# A Minibinder Against a Cyanobacterial RNA-Binding Protein

The starting design was a three-helix minibinder of 73 residues, set against the helices and strands of an RNA-binding protein from Cyanobacteriota, or possibly one domain of it.

Target sequence: MRYLAEVQKIGTLGSKTQLKLLAYQESEQIWIPVSDEETILSETANKYKAGAFVLVELNKNKQVRQIEQAARPLIGILQSYANLPKKLQRLEEEIALWQQSYSEQKKMLTRRSVALQNREQQLKQQKKDFNHKLEQQREQLDSVWDDLARLRQQLNIDRQKLTQTLQQL

Starting binder: SMERQKEMFRLLREAFIYLQEAERSSDPRERRRLLRRAERIIDRLSREFGRTDAADLIVILKVALAIQRRRSS

Co-folded model of the target and the binder:
Amino acid sequence: MRYLAEVQKIGTLGSKTQLKLLAYQESEQIWIPVSDEETILSETANKYKAGAFVLVELNKNKQVRQIEQAARPLIGILQSYANLPKKLQRLEEEIALWQQSYSEQKKMLTRRSVALQNREQQLKQQKKDFNHKLEQQREQLDSVWDDLARLRQQLNIDRQKLTQTLQQL
Amino acid sequence: SMERQKEMFRLLREAFIYLQEAERSSDPRERRRLLRRAERIIDRLSREFGRTDAADLIVILKVALAIQRRRSS
């Protein structure tokens, strides 16, 4: 894994050299800051002056495999530092736009939720009205059947009276 | 979250301001104090926000801190 590090001289008269790890490379263009203060003693770093920035490749055992001066990445970092206020402002503006968009989406979802509640209430009322109409139709049919039963009974009475009249003469 | 992002920006700006003030200070005692304050903030940023969109900004601040400490000693 490849690290950006600072050379530090420690011990009596700066006789020992250590590397303070600042960031590691996750991909070709992505550097992640080291979250824990981590230093590595290295004799291969002895040739670099205190405060020099180096690119260090470490193996799994935290031993230096390759070390070189970090001139090009350092130049880019220093240029970016001069522009840091502008980068912070742009990032803050982008996040504010995201927050505004999220707030507008939340308001729209609330409106749709209320509209759905109103539609549900309308459908419940329509169902009530339809059931009421069905009950009214059932009552009308029952009334017609009752009228037909009464008419059938009256016709039976009239038929019997006619039959009786004809037999007497 | 919005509150977490606001805290991140506050810390980034505060660290930058301390580094700027340290760069402009002619008093070595005040410079060391400002750089220690910047260091605490940058260390917190590295732990809490190091794997966010601010990773490059935090690395920039770490390098700037290292450069200013070299000039102070």
């Amino acid at each position: 894994m490849r690290y950006l590090a600072e050379v530090q001289k420690i011990g009596t008269l700066g006789s020992k050299t250590q590397l303070k790890l600042l960031a590691y490379q996750e991909s070709e263009q992505i550097w992640i800051p080291v979250s824990d203060e981590e230093t590595i003693l290295s004799e291969t770093a002895n040739k670099y002056k205190a405060g020099a920035f180096v690119l260090v490749e470490l193996n799994k055992n935290k031993q230096v495999r390759q070390i070189e001066q970090a001139a090009r990445p350092l130049i880019g970092i220093l240029q970016s530092y001069a522009n840091l206020p502008k980068k912070l402002q742009r990032l803050e503006e982008e996040i504010a736009l995201w927050q505004q968009s999220y707030s507008e989406q939340k308001k729209m979802l609330t409106r749709r939720s209320v509209a759905l509640q109103n539609r549900e209430q309308q459908l419940k009322q329509q169902k009530k009205d339809f059931n009421h109409k069905l009950e009214q139709q059932r009552e009308q049919l029952d009334s017609v059947w009752d009228d037909l039963a009464r008419l059938r009974q009256q016709l039976n009475i009239d038929r019997q009276k006619l039959t009786q009249t004809l037999q007497q003469l | 979250s919005m509150e977490r992002q606001k805290e991140m920006f506050r810390l980034l700006r505060e660290a930058f301001i301390y580094l700027q003030e340290a760069e402009r200070s002619s008093d070595p005692r005040e410079r060391r104090r400002l750089l220690r304050r910047a260091e605490r903030i940058i260390d917190r940023l590295s732990r809490e926000f190091g794997r966010t969109d601010a990773a490059d900004l935090i690395v920039i601040l770490k390098v700037a801190l290292a450069i200013q400490r070299r000039r102070s000693s």

The binder's first helix ran along a helical stretch of the target from Tyr81 to Gln99. Its third helix bridged the Tyr81 end of that stretch and the target's strands around Pro33 and Phe53, while its second helix and the following loop approached the Pro33 side.

Every structure and outcome here came from computational prediction, not from an assay. Each mutant was made from the incumbent, the best design up to that point.

## The first helix

The first edit changed binder phenylalanine 16 to tyrosine, where the ring rested against the target's Tyr81, Leu84 and Pro85. Judged against the starting design, it conferred improved predicted binding, and the mutant became the incumbent. Tyr16 kept the same neighbours, and binder Gln20 gained a hydrogen bond to target Tyr81. Tyrosine probably preserved the aromatic packing while offering a more polar edge.

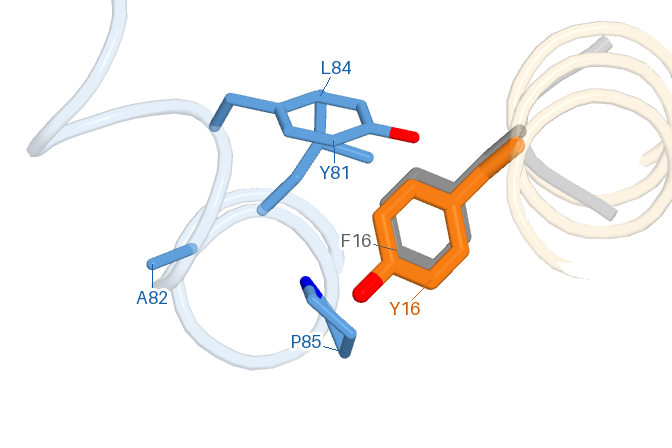
Binder phenylalanine 16 (gray) to tyrosine (orange), with the target's Tyr81, Leu84 and Pro85 in blue. The close-ups each come from a single predicted structure, whose polar contacts are dashed; only those that persist from model to model count as bonds in the text.

Binder phenylalanine 9 to leucine replaced a ring lying among the target's Leu88, Leu91, Glu92 and Ile95. In the model, this appeared to boost binding, and it was carried forward. Leu9 reached the same residues and binder Lys6 gained a hydrogen bond to target Gln99, although some packing elsewhere was lost. The smaller hydrophobic side chain may have let the helices settle together more comfortably.

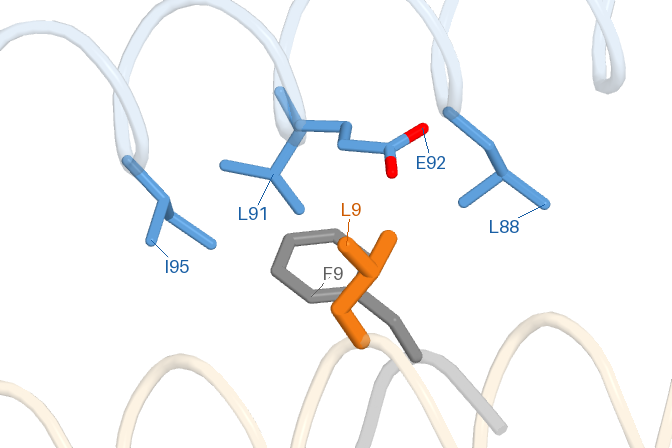
Binder phenylalanine 9 to leucine, beside target Leu88, Leu91, Glu92 and Ile95.

## The target's strands around Pro33

Binder lysine 62 to tyrosine altered a third-helix residue that touched the target's Leu22 and Pro33 and hydrogen-bonded to the backbone of its Val34. With this edit, the binder was predicted to grip worse, so the incumbent stayed. Tyr62 retained only the Pro33 contact. A rigid ring probably could not imitate lysine, whose flexible chain can lie along a surface and deliver its tip to a backbone carbonyl.

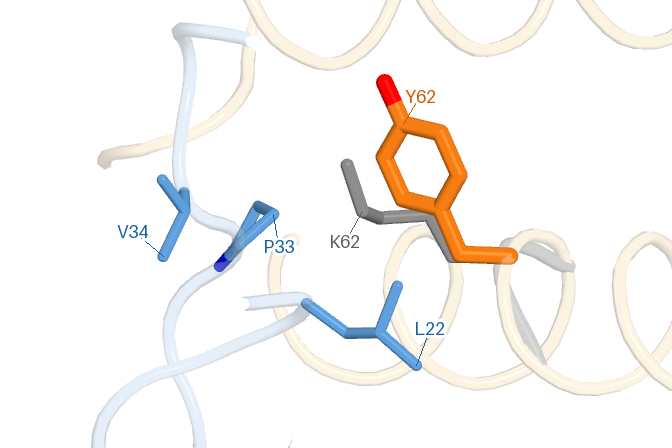
Binder lysine 62 to tyrosine, near target Leu22, Pro33 and Val34.

The next mutant combined binder arginine 51 to lysine, isoleucine 58 to leucine and lysine 62 to alanine. Arg51, in the loop, had a hydrogen bond to target Tyr24 and a salt bridge to target Glu26, while Ile58 joined Lys62 against target Pro33. Together the edits greatly weakened the predicted interaction, and they were dropped. Lys51 merely grazed target Ser35, and neither Leu58 nor Ala62 held a lasting contact. Losing this hold on the strands was the likely cause, though no single edit could be blamed.

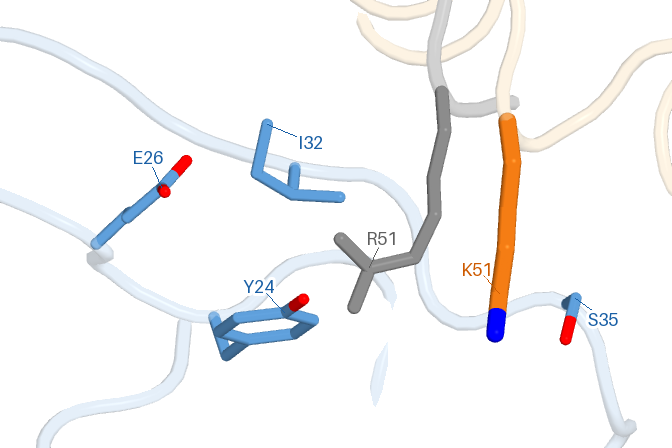
Binder arginine 51 to lysine, with target Tyr24, Glu26, Ile32 and Ser35.

## The surface between the target's Tyr81 and Phe53

Binder tyrosine 16 to histidine, leucine 57 to isoleucine and alanine 66 to serine came together. On the target, the old residues touched the Tyr81 patch, Lys87 and Phe53, respectively. Compared with the incumbent, the set conferred essentially no change in predicted binding and was not kept. His16 held tyrosine's contacts, Ile57 added target Leu84 and Leu88, and Ser66 hydrogen-bonded to target Glu6, but binder Gln20 lost its bond to Tyr81. Gains and losses may have cancelled.

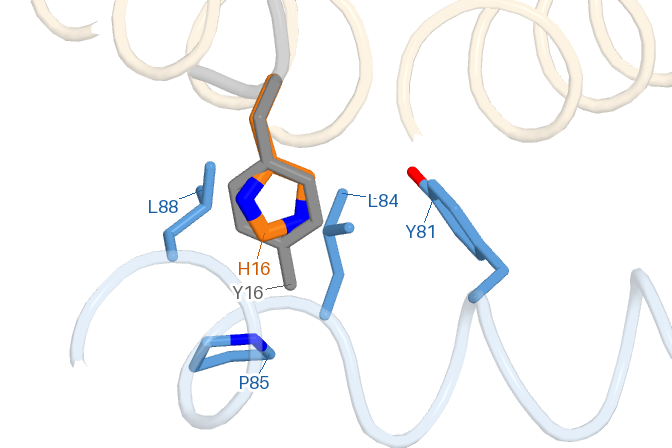
Binder tyrosine 16 to histidine, beside target Tyr81, Leu84, Pro85 and Leu88.

Binder arginine 70 to serine shortened a residue near the end of the third helix that leaned on the target's loop residue Ala50 and neighbouring Gly51. The edit appeared neutral in the model, and arginine stayed. Ser70 only brushed target Glu6 and Gly51, suggesting that the long side chain had contributed little.

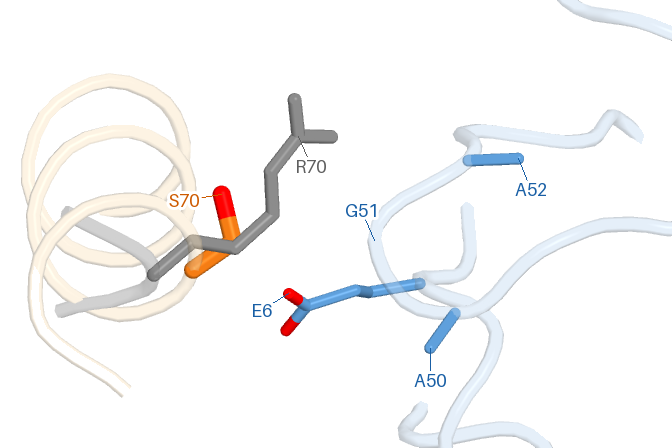
Binder arginine 70 to serine, near target Glu6, Ala50 and Gly51.

Another mutant joined binder serine 46 to isoleucine, isoleucine 60 to threonine and alanine 64 to methionine. Ser46, in the second helix, touched target Pro33 and Ser35. In the third, Ile60 lay against target Ile77, Ser80 and Tyr81, and Ala64 against Tyr81. With these edits, the binder was predicted to grip better, and it became the incumbent.

Ile46 rested on Pro33, Thr60 kept its neighbours while adding a hydrogen bond to Ser80, and Met64 reached target Leu78 as well as Tyr81. Fuller hydrophobic coverage and a matched hydroxyl were both plausible contributors, but the edits were never tested separately.

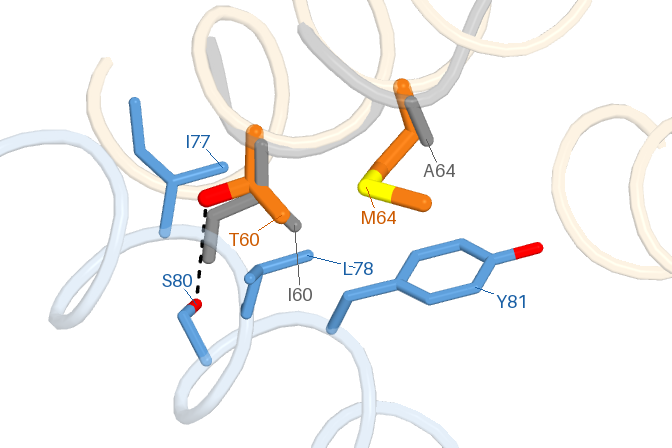
Binder isoleucine 60 to threonine and alanine 64 to methionine, with target Ile77, Leu78, Ser80 and Tyr81.

Binder glutamine 20 to glutamate put a charge on the first-helix residue that hydrogen-bonded to target Tyr81. This left the predicted interaction much as it was, and the edit was set aside. Glu20 kept the bond and also lay against the tyrosine. Both side chains can accept a hydrogen bond from a hydroxyl, which probably made them interchangeable.

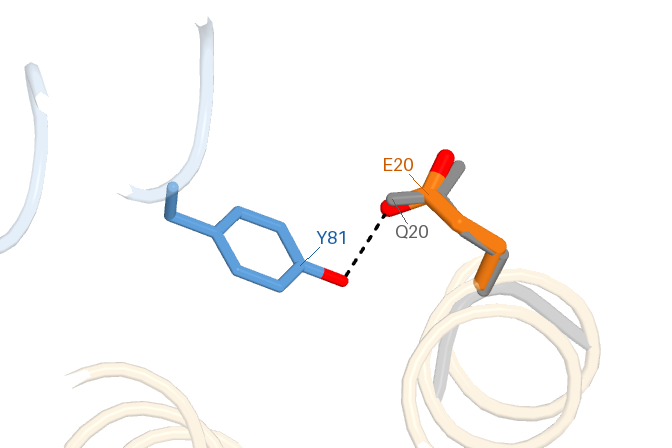
Binder glutamine 20 to glutamate, beside target Tyr81.

## Around the rim of the interface

Binder glutamine 5 to tyrosine enlarged a first-helix residue that by now scarcely reached target Ile95. Judged against the incumbent, it conferred no real change in computed binding and was not retained. Tyr5 made firmer contact with Ile95, but perhaps too near the edge to bury much useful surface.

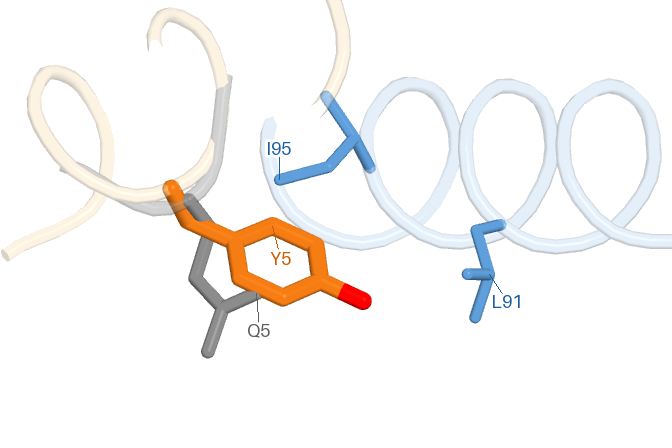
Binder glutamine 5 to tyrosine, near target Leu91 and Ile95.

Binder alanine 55 to serine added a hydroxyl early in the third helix, where alanine touched target Ile32. By the prediction it appeared neutral, and the incumbent stood. Ser55 kept that contact and hydrogen-bonded to the backbone of target Trp31. The new bond may only have repaid the cost of displacing water.

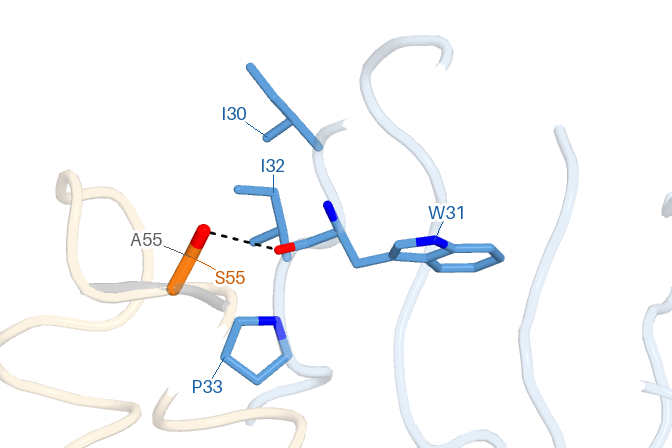
Binder alanine 55 to serine, with target Trp31, Ile32 and Pro33.

Binder alanine 66 to arginine replaced a small side chain resting on target Phe53. The modelled binder gripped about as well as before, so alanine remained. Arg66 spread across the target's Glu6, Lys20, Leu22 and Phe53. It formed a salt bridge with Glu6, but the nearby positive charge of Lys20 may have offset that attraction.

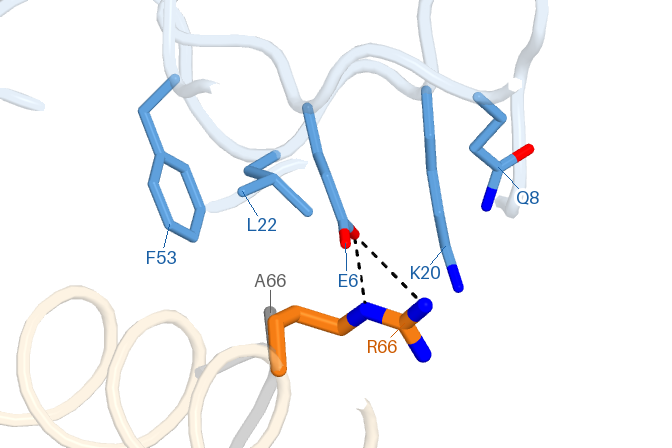
Binder alanine 66 to arginine, among target Glu6, Lys20, Leu22 and Phe53.

Binder leucine 19 to phenylalanine, isoleucine 58 to valine and arginine 70 to histidine formed the next mutant. Leu19 touched target Tyr81, Ile58 touched target Pro33, and Arg70 met target Ala50 and Gly51, hydrogen-bonding to the Ala50 backbone. The combination left the predicted interaction about the same and was not adopted. Phe19 and Val58 kept their partners, whereas His70 held only Gly51. The hydrophobic replacements presumably did much the same work as the originals.

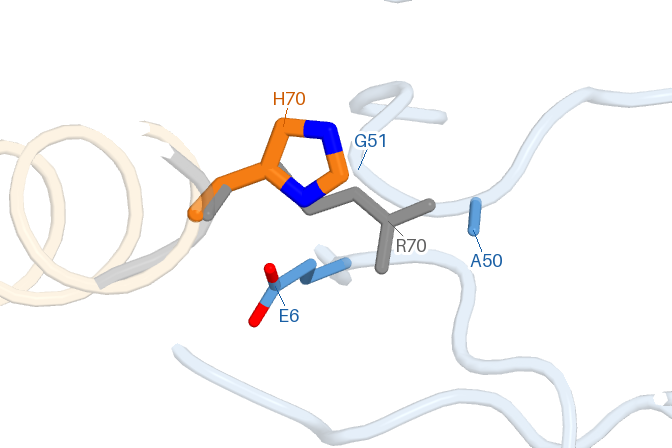
Binder arginine 70 to histidine, near target Glu6, Ala50 and Gly51.

Binder arginine 70 to glutamine changed that same contact with target Ala50 and Gly51 on its own. Relative to the incumbent, it conferred no appreciable change in predicted binding, and arginine again stayed. Gln70 hydrogen-bonded to target Glu6 and the Gly51 backbone and touched target Phe53. Since serine had done as well with hardly any contact, this position seemed to carry little weight.

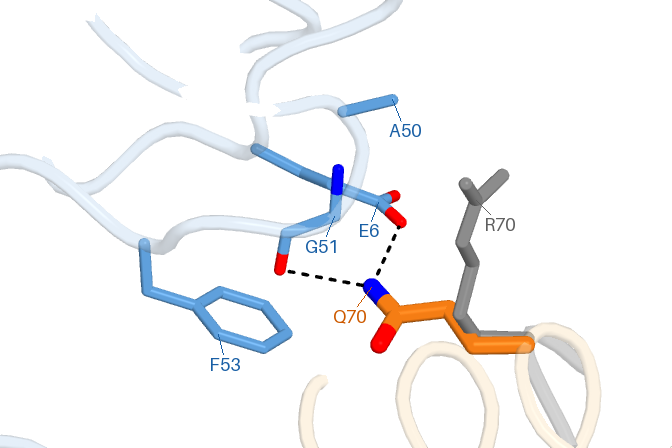
Binder arginine 70 to glutamine, with target Glu6, Ala50, Gly51 and Phe53.

## The ends of the first helix and the loop

Binder methionine 2 to phenylalanine, leucine 9 to glutamate and glycine 50 to glutamate were tried together. Met2 lay on target Trp98 and Gln99, Leu9 on target Leu91, Glu92 and Ile95, and the loop's Gly50 skimmed target Ile32 and Pro33. In the model, the edits appeared to compromise binding severely, and they were discarded.

The mutant could not be placed reliably on the target, so no contacts explained the result. Glu9 would plausibly have put a negative charge in a hydrophobic patch beside target Glu92, but the bulk of Phe2 or the loss of a flexible glycine could also have mattered.

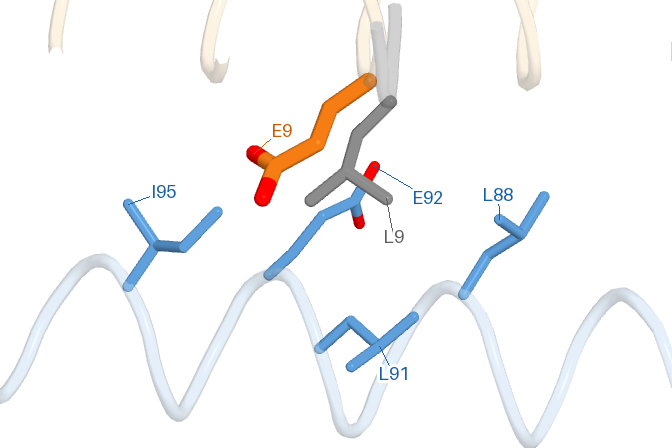
Binder leucine 9 to glutamate, laid onto the earlier design's pose, with target Leu88, Leu91, Glu92 and Ile95.

Binder glutamate 21 to glutamine removed a charge from a first-helix residue with no persistent target contact. The binder was predicted to grip about the same, and the edit was not kept. Gln21 also stayed clear of the target, which probably explained the indifference, although binder Lys6 lost its hydrogen bond to target Gln99.

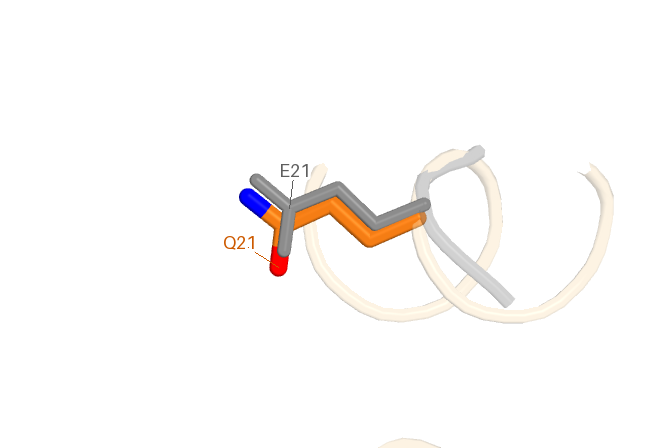
Binder glutamate 21 to glutamine, with no target residue near enough to be drawn.

## The whole interface

The best design carried phenylalanine 9 to leucine, phenylalanine 16 to tyrosine, serine 46 to isoleucine, isoleucine 60 to threonine and alanine 64 to methionine. Its interface was modelled with confidence, and its predicted binding was far better than the starting design's.

Final binder: SMERQKEMLRLLREAYIYLQEAERSSDPRERRRLLRRAERIIDRLIREFGRTDAADLIVTLKVMLAIQRRRSS

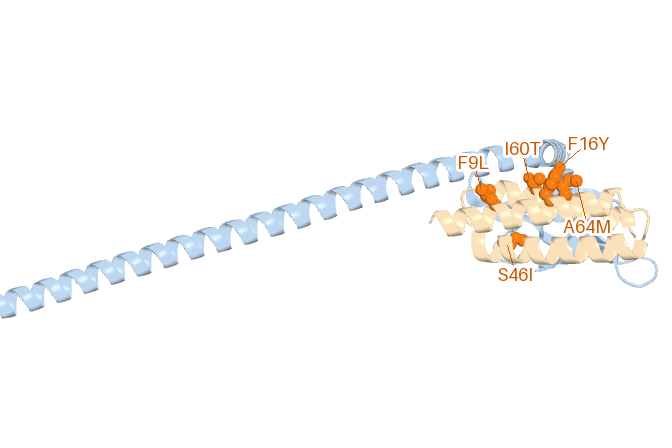
The final complex, with the target pale blue, the binder pale orange and side chains that differ from the start as orange spheres.

Along the target's helical face, the predictions favored leucine over phenylalanine at binder position 9, and tyrosine over phenylalanine at 16. As a group, they favored hydrophobic isoleucine at 46 against target Pro33, a small hydroxyl-bearing residue at 60 beside target Ser80, and a long nonpolar one at 64 reaching target Leu78.

On the strands, they favored keeping binder Lys62, along with Arg51 and a beta-branched hydrophobic residue at 58, although the evidence for the latter two came from combined edits. They disfavored tyrosine at 62, stripping those strand contacts together, and the combination that put glutamates at 9 and 50 with phenylalanine at 2. Extra contacts at binder positions 5, 55, 66 and 70 were tolerated but brought no clear predicted gain.